# Fitting an antibody to an acidic surface

Covering a charged side chain strips away its water, a cost that new interactions must repay. This site on a DUF1493 family protein from Capnocytophaga poses that problem repeatedly: its helices and loops mix many aspartates and glutamates with hydrophobic residues.

Target: MREELQQLIEKFVGKEAFSSQTALNKELHIEGDDAEDLLVAFSEAFEVDISDFPFDDYFYSESKVPYLWFIKFLGLGKEKKPFYIYQLETAIKIKRLL

Starting antibody Fv: VH: QVQLVQSGAEVKKPGASVKVSCKASGYNVFLRKINWVRQAPGQGLEWMGWIRLSSGRTDYAQKVQGRVTMTADTSTSTAYMDLRSLRSDDTAVYYCARLHFYVPTPGSQVWGQGTTVTVSS VL: DIVMTQTPLSLSVTPGQPASISCKSSQSLLSSNGFTYLYWYLQKPGQPPQLLIYEASNRASGVPDRFSGSGSGTDFTLKISRVEAEDVGIYYCMQGLQTPYTFGQGTKVEIK

In silico complex, binder last:
């Protein structure tokens, strides 16, 4: 993992153990406005086009974050795909996050 | 790079309202958070609030809460700031700005050119 | 709200001489993530503010190395090692730790 990418992620989660195989949403619990801020910061730091990224497939909107337990309890939430850090690493290489 | 282009100067009477636009252009504009900051003549900078263009979510400074509405048109990548019940002390240059604090690049903080709003009898 | 206090509010400097501006915050700007959310801006006459220093001590891209930021916690300093004519304007510190984002009162720097 590039040092710059690790430092960016640490701005959002602090010093936690994580690797390229760690899921930002499922394991580091980055959702809502934090997820948006991370992706924008990532796009700018590494010059990666994120305009086509299917945000809703991976992350809940901020309005839902306080209620995630309740939404899941009722079966109302859409299942979110895990978003792995290696997807960011790949995006750096191809200059696009898909 | 992100560019922020604002609407032109406005002259208003007390009690009226003003709507300033801020068009964002460039790479990845739909996820951006746009801040509004004003500067009265000879005074410092005062943060008014922000809007996320993607969702329309807002956060307003308490001093202007109740008089300000920030909106977005995602089809044109344009943010709007509507300030109502204008008073003479609302006379200021109004800036839109991207103040993303996580990335240390020139593109992380971008300011519009400013919109002068004058409120006078 | 976090109060940002700048000193001095005005500074008249002979060209080529150093200048120093202090900024104090009413609470620590150090986040639990290890970052200090203190920013320095220059507003030249007739222009919007431009970023000089981010995260207390890092120069923004394109900023000359005569500008340096230092400090931690609540006490911060911007130094200009040799003031040039193009450095005239109003300098602001700003905290980005929490909303409402707040600015210092500004320090006007002039050439005498």
């Amino acid at each position: 993992m590039r040092e710059e990418l690790q430092q960016l992620i640490e701005k959002f989660v602090g010093k936690e153990a994580f690797s390229s195989q760690t899921a930002l949403n499922k394991e580091l619990h980055i959702e809502g406005d934090d997820a948006e801020d991370l992706l924008v910061a990532f796009s700018e730091a590494f010059e990666v086009d994120i305009s086509d990224f299917p945000f809703d497939d991976y992350f809940y909107s901020e309005s839902k974050v306080p209620y995630l337990w309740f939404i899941k309890f009722l079966g109302l939430g859409k299942e979110k795909k895990p978003f792995y850090i290696y997807q960011l690493e790949t995006a750096i290489k191809i200059k696009r996050l898909l | 790079q992100v560019q922020l282009v604002q609407s032109g100067a406005e002259v208003k009477k007390p009690g009226a309202s003003v709507k300033v636009s801020c068009k964002a252009s460039g790479y990845n504009v739909f996820l951006r958070k746009i801040n509004w900051v004003r500067q009265a003549p000879g005074q410092g900078l005062e943060w008014m609030g922000w809007i996320r263009l993607s969702s329309g979510r807002t956060d307003y400074a308490q001093k202007v809460q109740g008089r300000v509405t920030m909106t977005a048109d995602t089809s044109t990548s344009t943010a709007y700031m509507d300030l109502r019940s204008l008073r003479s002390d609302d006379t200021a240059v109004y800036y839109c700005a991207r103040l993303h604090f996580y990335v240390p690049t020139p593109g992380s903080q971008v300011w519009g050119q400013g919109t002068t709003v004058t409120v006078s009898s | 709200d976090i109060v940002m206090t700048q000193t001095p509010l005005s500074l008249s400097v002979t060209p080529g001489q150093p200048a120093s501006i202090s900024c104090k915050s009413s609470q620590s700007l150090l986040s639990s993530n290890g970052f200090t959310y203190l920013y320095w801006y220059l507003q030249k006459p007739g222009q919007p503010p431009q970023l000089l220093i981010y995260e207390a001590s890092n120069r923004a891209s394109g900023v000359p190395d005569r500008f340096s930021g230092s400090g931690s916690g609540t006490d911060f300093t911007l130094k200009i090692s040799r003031v040039e004519a193009e450095d005239v304007g109003i300098y602001y510190c700003m905290q980005g730790l929490q909303t409402p984002y707040t600015f210092g009162q500004g320090t006007k720097v002039e050439i005498k």

All structures and binding outcomes here are computed rather than measured. Antibody residues carry H: for the heavy chain or L: for the light chain, while target residues have no prefix. Numbering runs sequentially along each chain, and the CDRs are the antibody's binding loops. Each variant is compared with the current lead, initially the starting design.

## 1. Arginine in CDR-H3

Problem: Does R to K at position H:98 weaken binding?

Solution: No, predicted binding looks about the same. H:K98 forms a salt bridge with E44, but the starting design has no reliable placement on the target for comparison. Keeping the positive charge may explain the tie. H:R98 stays.

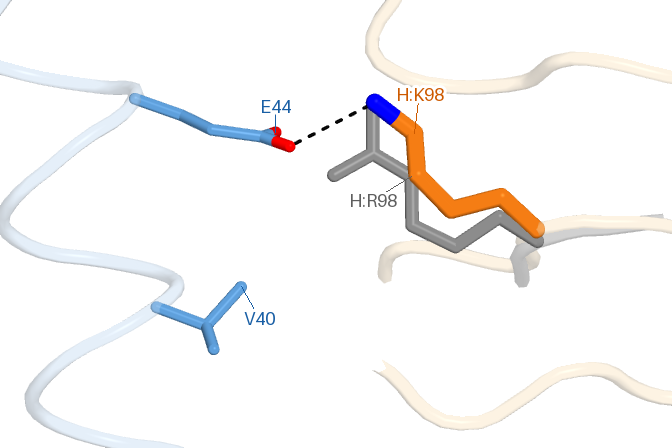
R to K at position H:98 near V40 and E44, with the old side chain gray, the new one orange and target residues blue. Each close-up shows one of several predicted models, with close polar atoms joined by dashes; the discussion ignores those that don't recur across predictions.

## 2. Proline and glutamine

Problem: Would a variant with L to P at position H:53 and H to Q at position H:100 be preferred over the current lead?

Solution: No, the lead is predicted to bind better. Neither design docks convincingly, so contacts cannot say whether the CDR-H2 or CDR-H3 change is responsible.

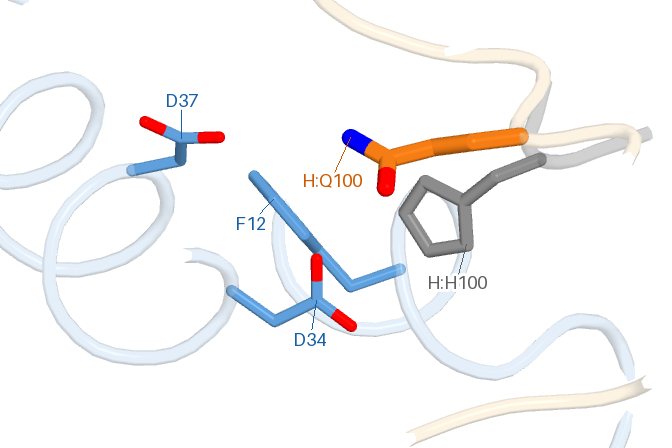
H to Q at position H:100 near F12, D34 and D37, with the old binder laid onto the new pose.

## 3. Arginine in CDR-H2

Problem: Does R to K at position H:57 make a stronger binder?

Solution: No, a weaker one is predicted. Lysine keeps the charge but lacks arginine's broad, flat hydrogen-bonding group. That might matter, although both poses are too uncertain to tell.

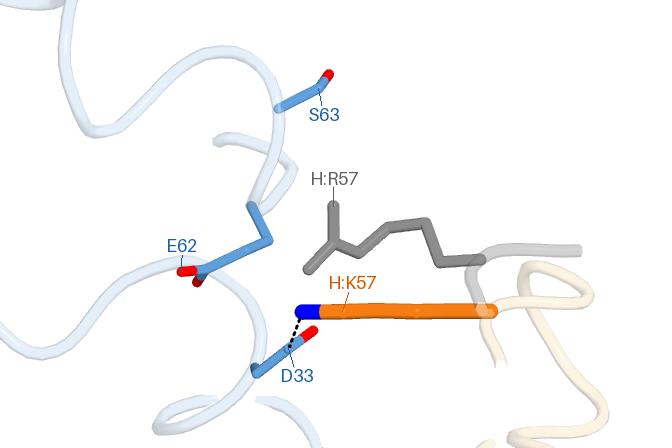
R to K at position H:57 near D33, E62 and S63.

## 4. Leucine and methionine

Problem: Could F to L at position H:30 with R to M at position H:52 weaken the interaction?

Solution: Yes, it is expected to. Losing a CDR-H2 positive charge may hurt against an acidic site, but no dependable pose emerges, and the CDR-H1 change could also contribute.

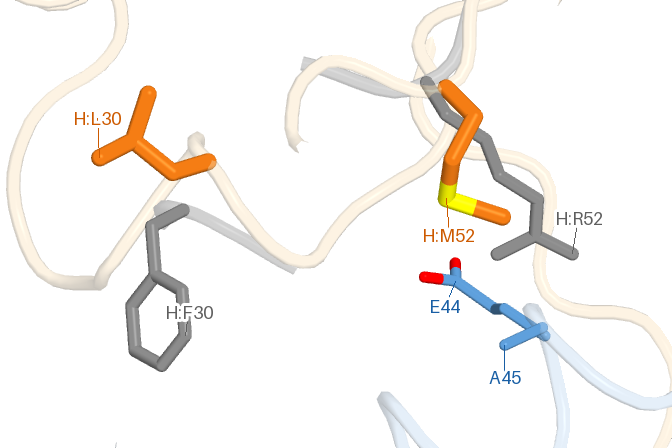
R to M at position H:52 and F to L at position H:30, with E44 and A45 shown and the old binder laid onto the new pose.

## 5. Two aromatic rings

Problem: Do R to F at position H:57 and G to Y at position H:107 give the target a stronger partner?

Solution: No, a weaker one in the prediction. CDR-H2 loses a charge and CDR-H3 gains bulk, but neither design offers trustworthy contacts to explain the result.

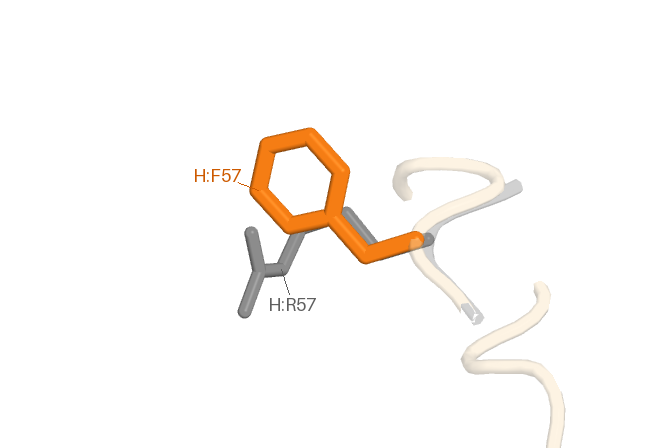
R to F at position H:57, with the old binder laid onto the new pose and no target residue close enough to draw.

## 6. Two phenylalanines

Problem: Tighter or looser binding after F to A at position H:30 and F to E at position L:35?

Solution: Looser, as modelled. CDR-H1 and CDR-L1 each lose a ring, and the new glutamate may suit an acidic target poorly. With placement still unresolved, this is conjecture.

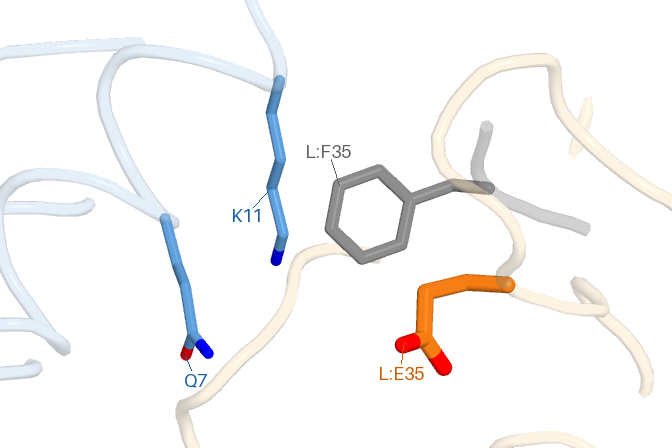
F to E at position L:35 near Q7 and K11.

## 7. Asparagine and serine

Problem: Do R to N at position H:52 and F to S at position L:35 weaken binding?

Solution: Yes, they are predicted to. A charge and a ring disappear together, and the uncertain poses cannot separate their effects. The starting design remains the current lead.

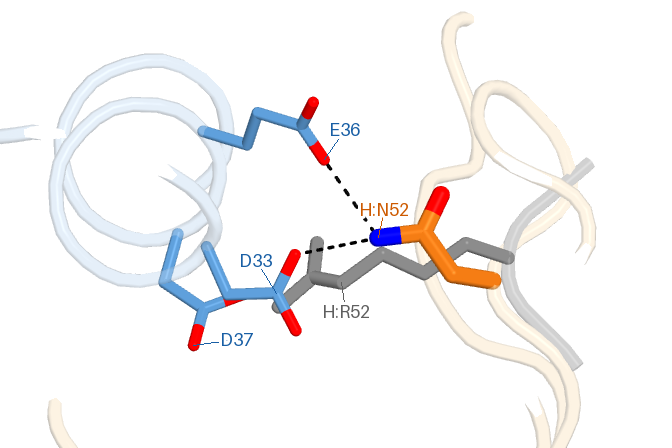
R to N at position H:52 near D33, E36 and D37.

## 8. Histidine in CDR-H3

Problem: Would a variant with H to L at position H:100 be preferred for engaging the target?

Solution: Yes, it is predicted to bind better. The antibody now takes a defined pose, with H:L100 resting against V40 and E44. Histidine's polar ring may have fitted poorly beside this helix. This variant becomes the current lead.

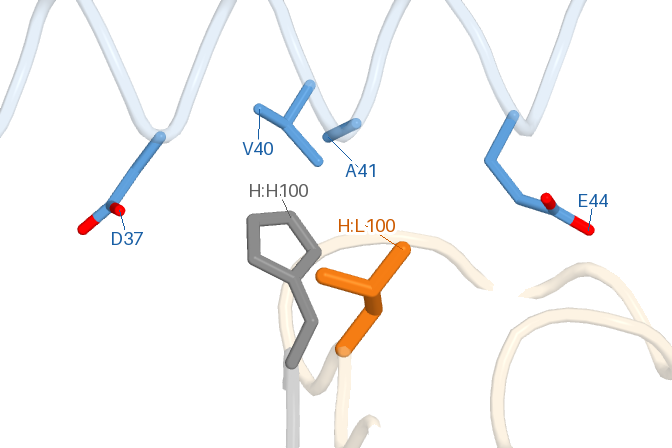
H to L at position H:100 near D37, V40, A41 and E44.

## 9. Threonine in CDR-H3

Problem: Is the variant with T to F at position H:105 a stronger binder?

Solution: No, it is predicted to be far weaker. H:T105 only grazes E44 and A45, yet with phenylalanine the antibody loses its defined pose. A large ring probably fits badly here, and threonine stays.

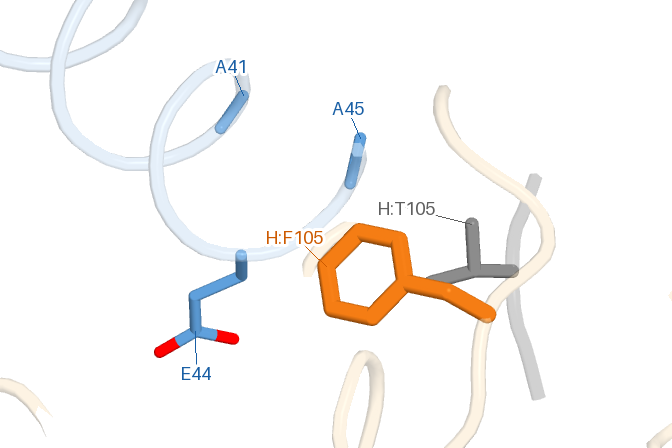
T to F at position H:105 near A41, E44 and A45.

## 10. Serine in CDR-L1

Problem: Could S to N at position L:31 weaken the interaction?

Solution: Unlikely; it is expected to stay similar. Neither side chain holds a consistent contact with the target, which fits the neutral result. The current lead is unchanged.

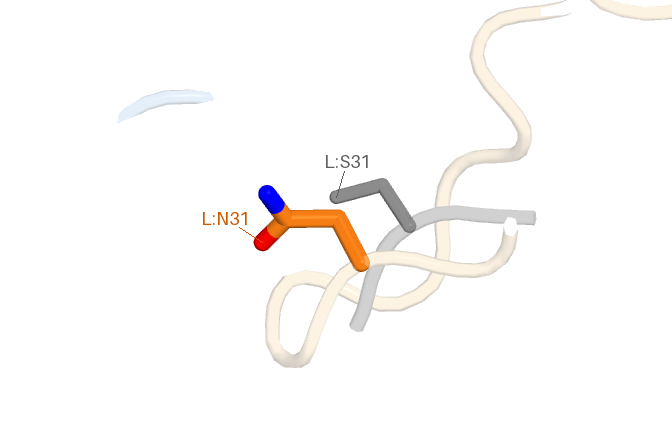
S to N at position L:31, with no target residue close enough to draw.

## 11. Two positions in CDR-H1

Problem: Do F to S at position H:30 and R to S at position H:32 give the target a stronger partner?

Solution: Yes, a stronger partner is predicted. H:F30 has no lasting contact, whereas H:S30 brushes S51. At H:32, a faint contact shifts from E36 to V40. Elsewhere, H:L31 gains packing against L39, H:K33 forms a salt bridge with D37, and H:R52 trades packing against D33 for a hydrogen bond to its backbone. Trimming bulk may let neighbours settle closer, though neither change can be credited alone. Both carry forward.

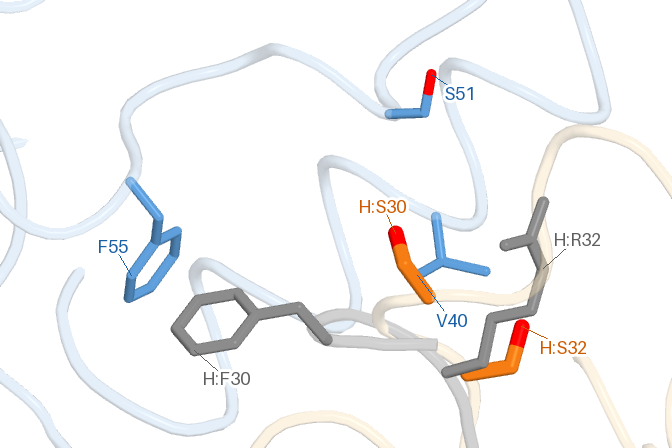
F to S at position H:30 and R to S at position H:32 near V40, S51 and F55.

## 12. Opposite charges

Problem: Tighter or looser binding after S to R at position H:54 and S to D at position L:31?

Solution: Tighter, as computed. In CDR-H2, H:S54 hydrogen-bonds to E36, while the longer H:R54 forms salt bridges with E36 and D56 and lies against F55. L:31 makes no steady contact either way. H:Y27 gains packing against E47, V48 and D49, but the H:K33 bridge goes, as do hydrogen bonds from H:N28 and H:R52 to the I50 and D33 backbones. Arginine suits these acidic neighbours, although its contribution is not isolated. Both changes join the current lead.

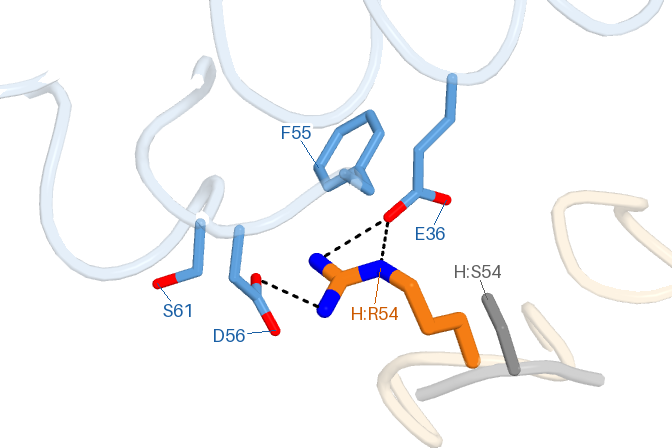
S to R at position H:54 near E36, F55, D56 and S61.

## 13. Glycine and tryptophan

Problem: Do R to G at position H:54 and F to W at position L:35 weaken binding?

Solution: No, predicted binding looks unaffected. Glycine gives up the arginine's contacts, while tryptophan meets K11 as phenylalanine does. H:Y27 loses V48 and D49, and H:N28 loses its hydrogen bond to S43. In return, H:K33 regains D37, H:N28 packs against S51 and H:R52 against E36. These shifts may cancel, suggesting that H:R54 is replaceable. Neither change is kept.

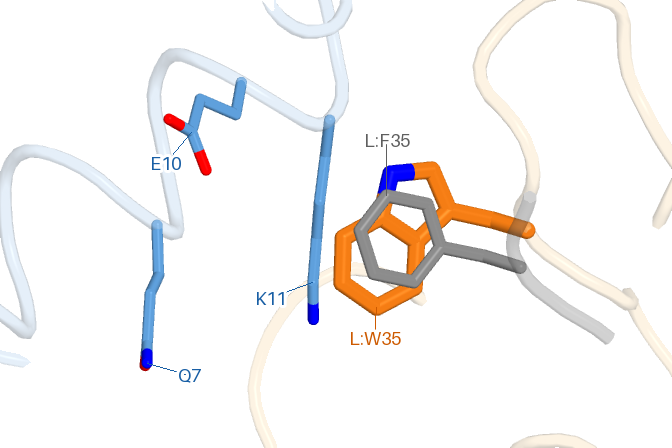
F to W at position L:35 near Q7, E10 and K11.

## 14. Valine and tyrosine

Problem: Would a variant with S to V at position H:32 and T to Y at position H:105 be preferred?

Solution: No, the current lead is predicted to bind better. Valine, like serine, only skims V40. H:Y105 presses against A45, but H:Y102 shifts its packing from K11 to D37, and H:Y27 loses E47 and V48. A ring at H:105 may again displace the antibody, though valine could share the blame. Both changes are dropped.

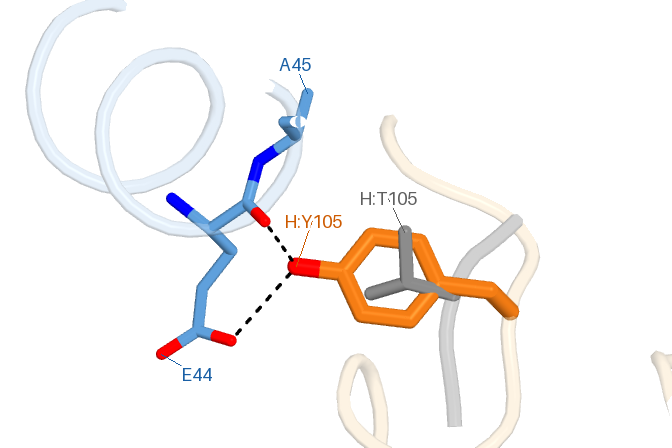
T to Y at position H:105 near E44 and A45.

## 15. Leucine in CDR-H3

Problem: Is the variant with L to G at position H:100 a stronger binder?

Solution: Yes, it is predicted to be stronger. Leucine's contacts with V40 and E44 vanish, but H:T105 now packs against E44 and H:L31 against E36. Since leucine beats histidine and glycine beats leucine, room or loop flexibility may matter more here than direct packing. Glycine is kept.

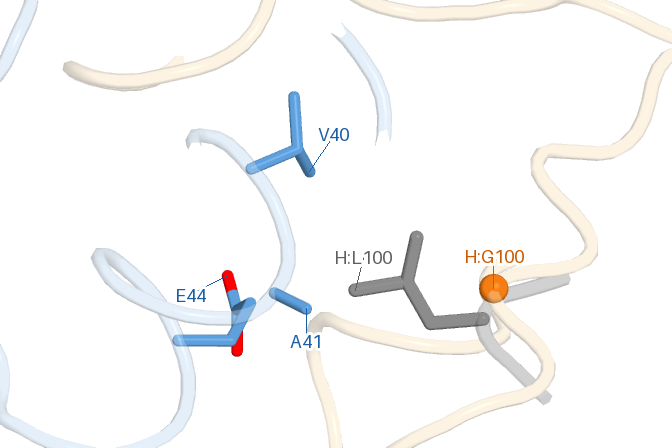
L to G at position H:100 near V40, A41 and E44.

## The resulting design

Variant 15 is the best overall: VH: QVQLVQSGAEVKKPGASVKVSCKASGYNVSLSKINWVRQAPGQGLEWMGWIRLRSGRTDYAQKVQGRVTMTADTSTSTAYMDLRSLRSDDTAVYYCARLGFYVPTPGSQVWGQGTTVTVSS VL: DIVMTQTPLSLSVTPGQPASISCKSSQSLLDSNGFTYLYWYLQKPGQPPQLLIYEASNRASGVPDRFSGSGSGTDFTLKISRVEAEDVGIYYCMQGLQTPYTFGQGTKVEIK

It differs from the start by H:S30, H:S32, H:R54, H:G100 and L:D31. Its predicted binding is far better, and its interface is modelled with confidence.

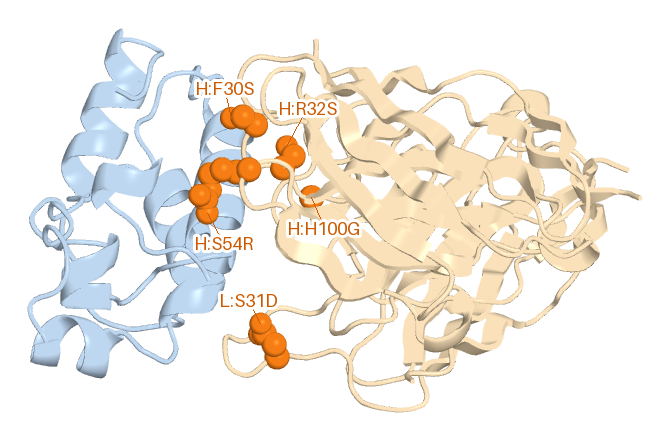
The final complex, with the target pale blue, the binder pale orange and side chains that differ from the start as orange spheres.

## What this target wants

The predictions favor positive side chains facing the acidic residues. H:R52 pairs with D33, E36 and D37, H:R57 with D33, and H:R98 with E44, where lysine appears tolerable. H:R54 reaches E36 and D56 but seems less essential. E44 also takes hydrogen bonds from H:T105 and the H:G107 backbone.

Aromatic and aliphatic residues supply packing: H:Y27 along E47 to D49, H:L31 against E36, L39 and F55, and H:V103 against A45. The target's K11 meets the rings of H:Y102 and L:F35 and the negative charge of L:E55. Polar H:N28 hydrogen-bonds to S43 and E44, and L:N33 to the backbone around F12.

Between these contacts, the predictions favor small residues: glycine at H:100, threonine at H:105, and serines together at H:30 and H:32. They disfavor aromatic rings at H:105 and histidine at H:100. More tentatively, they argue against replacing H:R52 or H:R57, or removing the ring at L:35.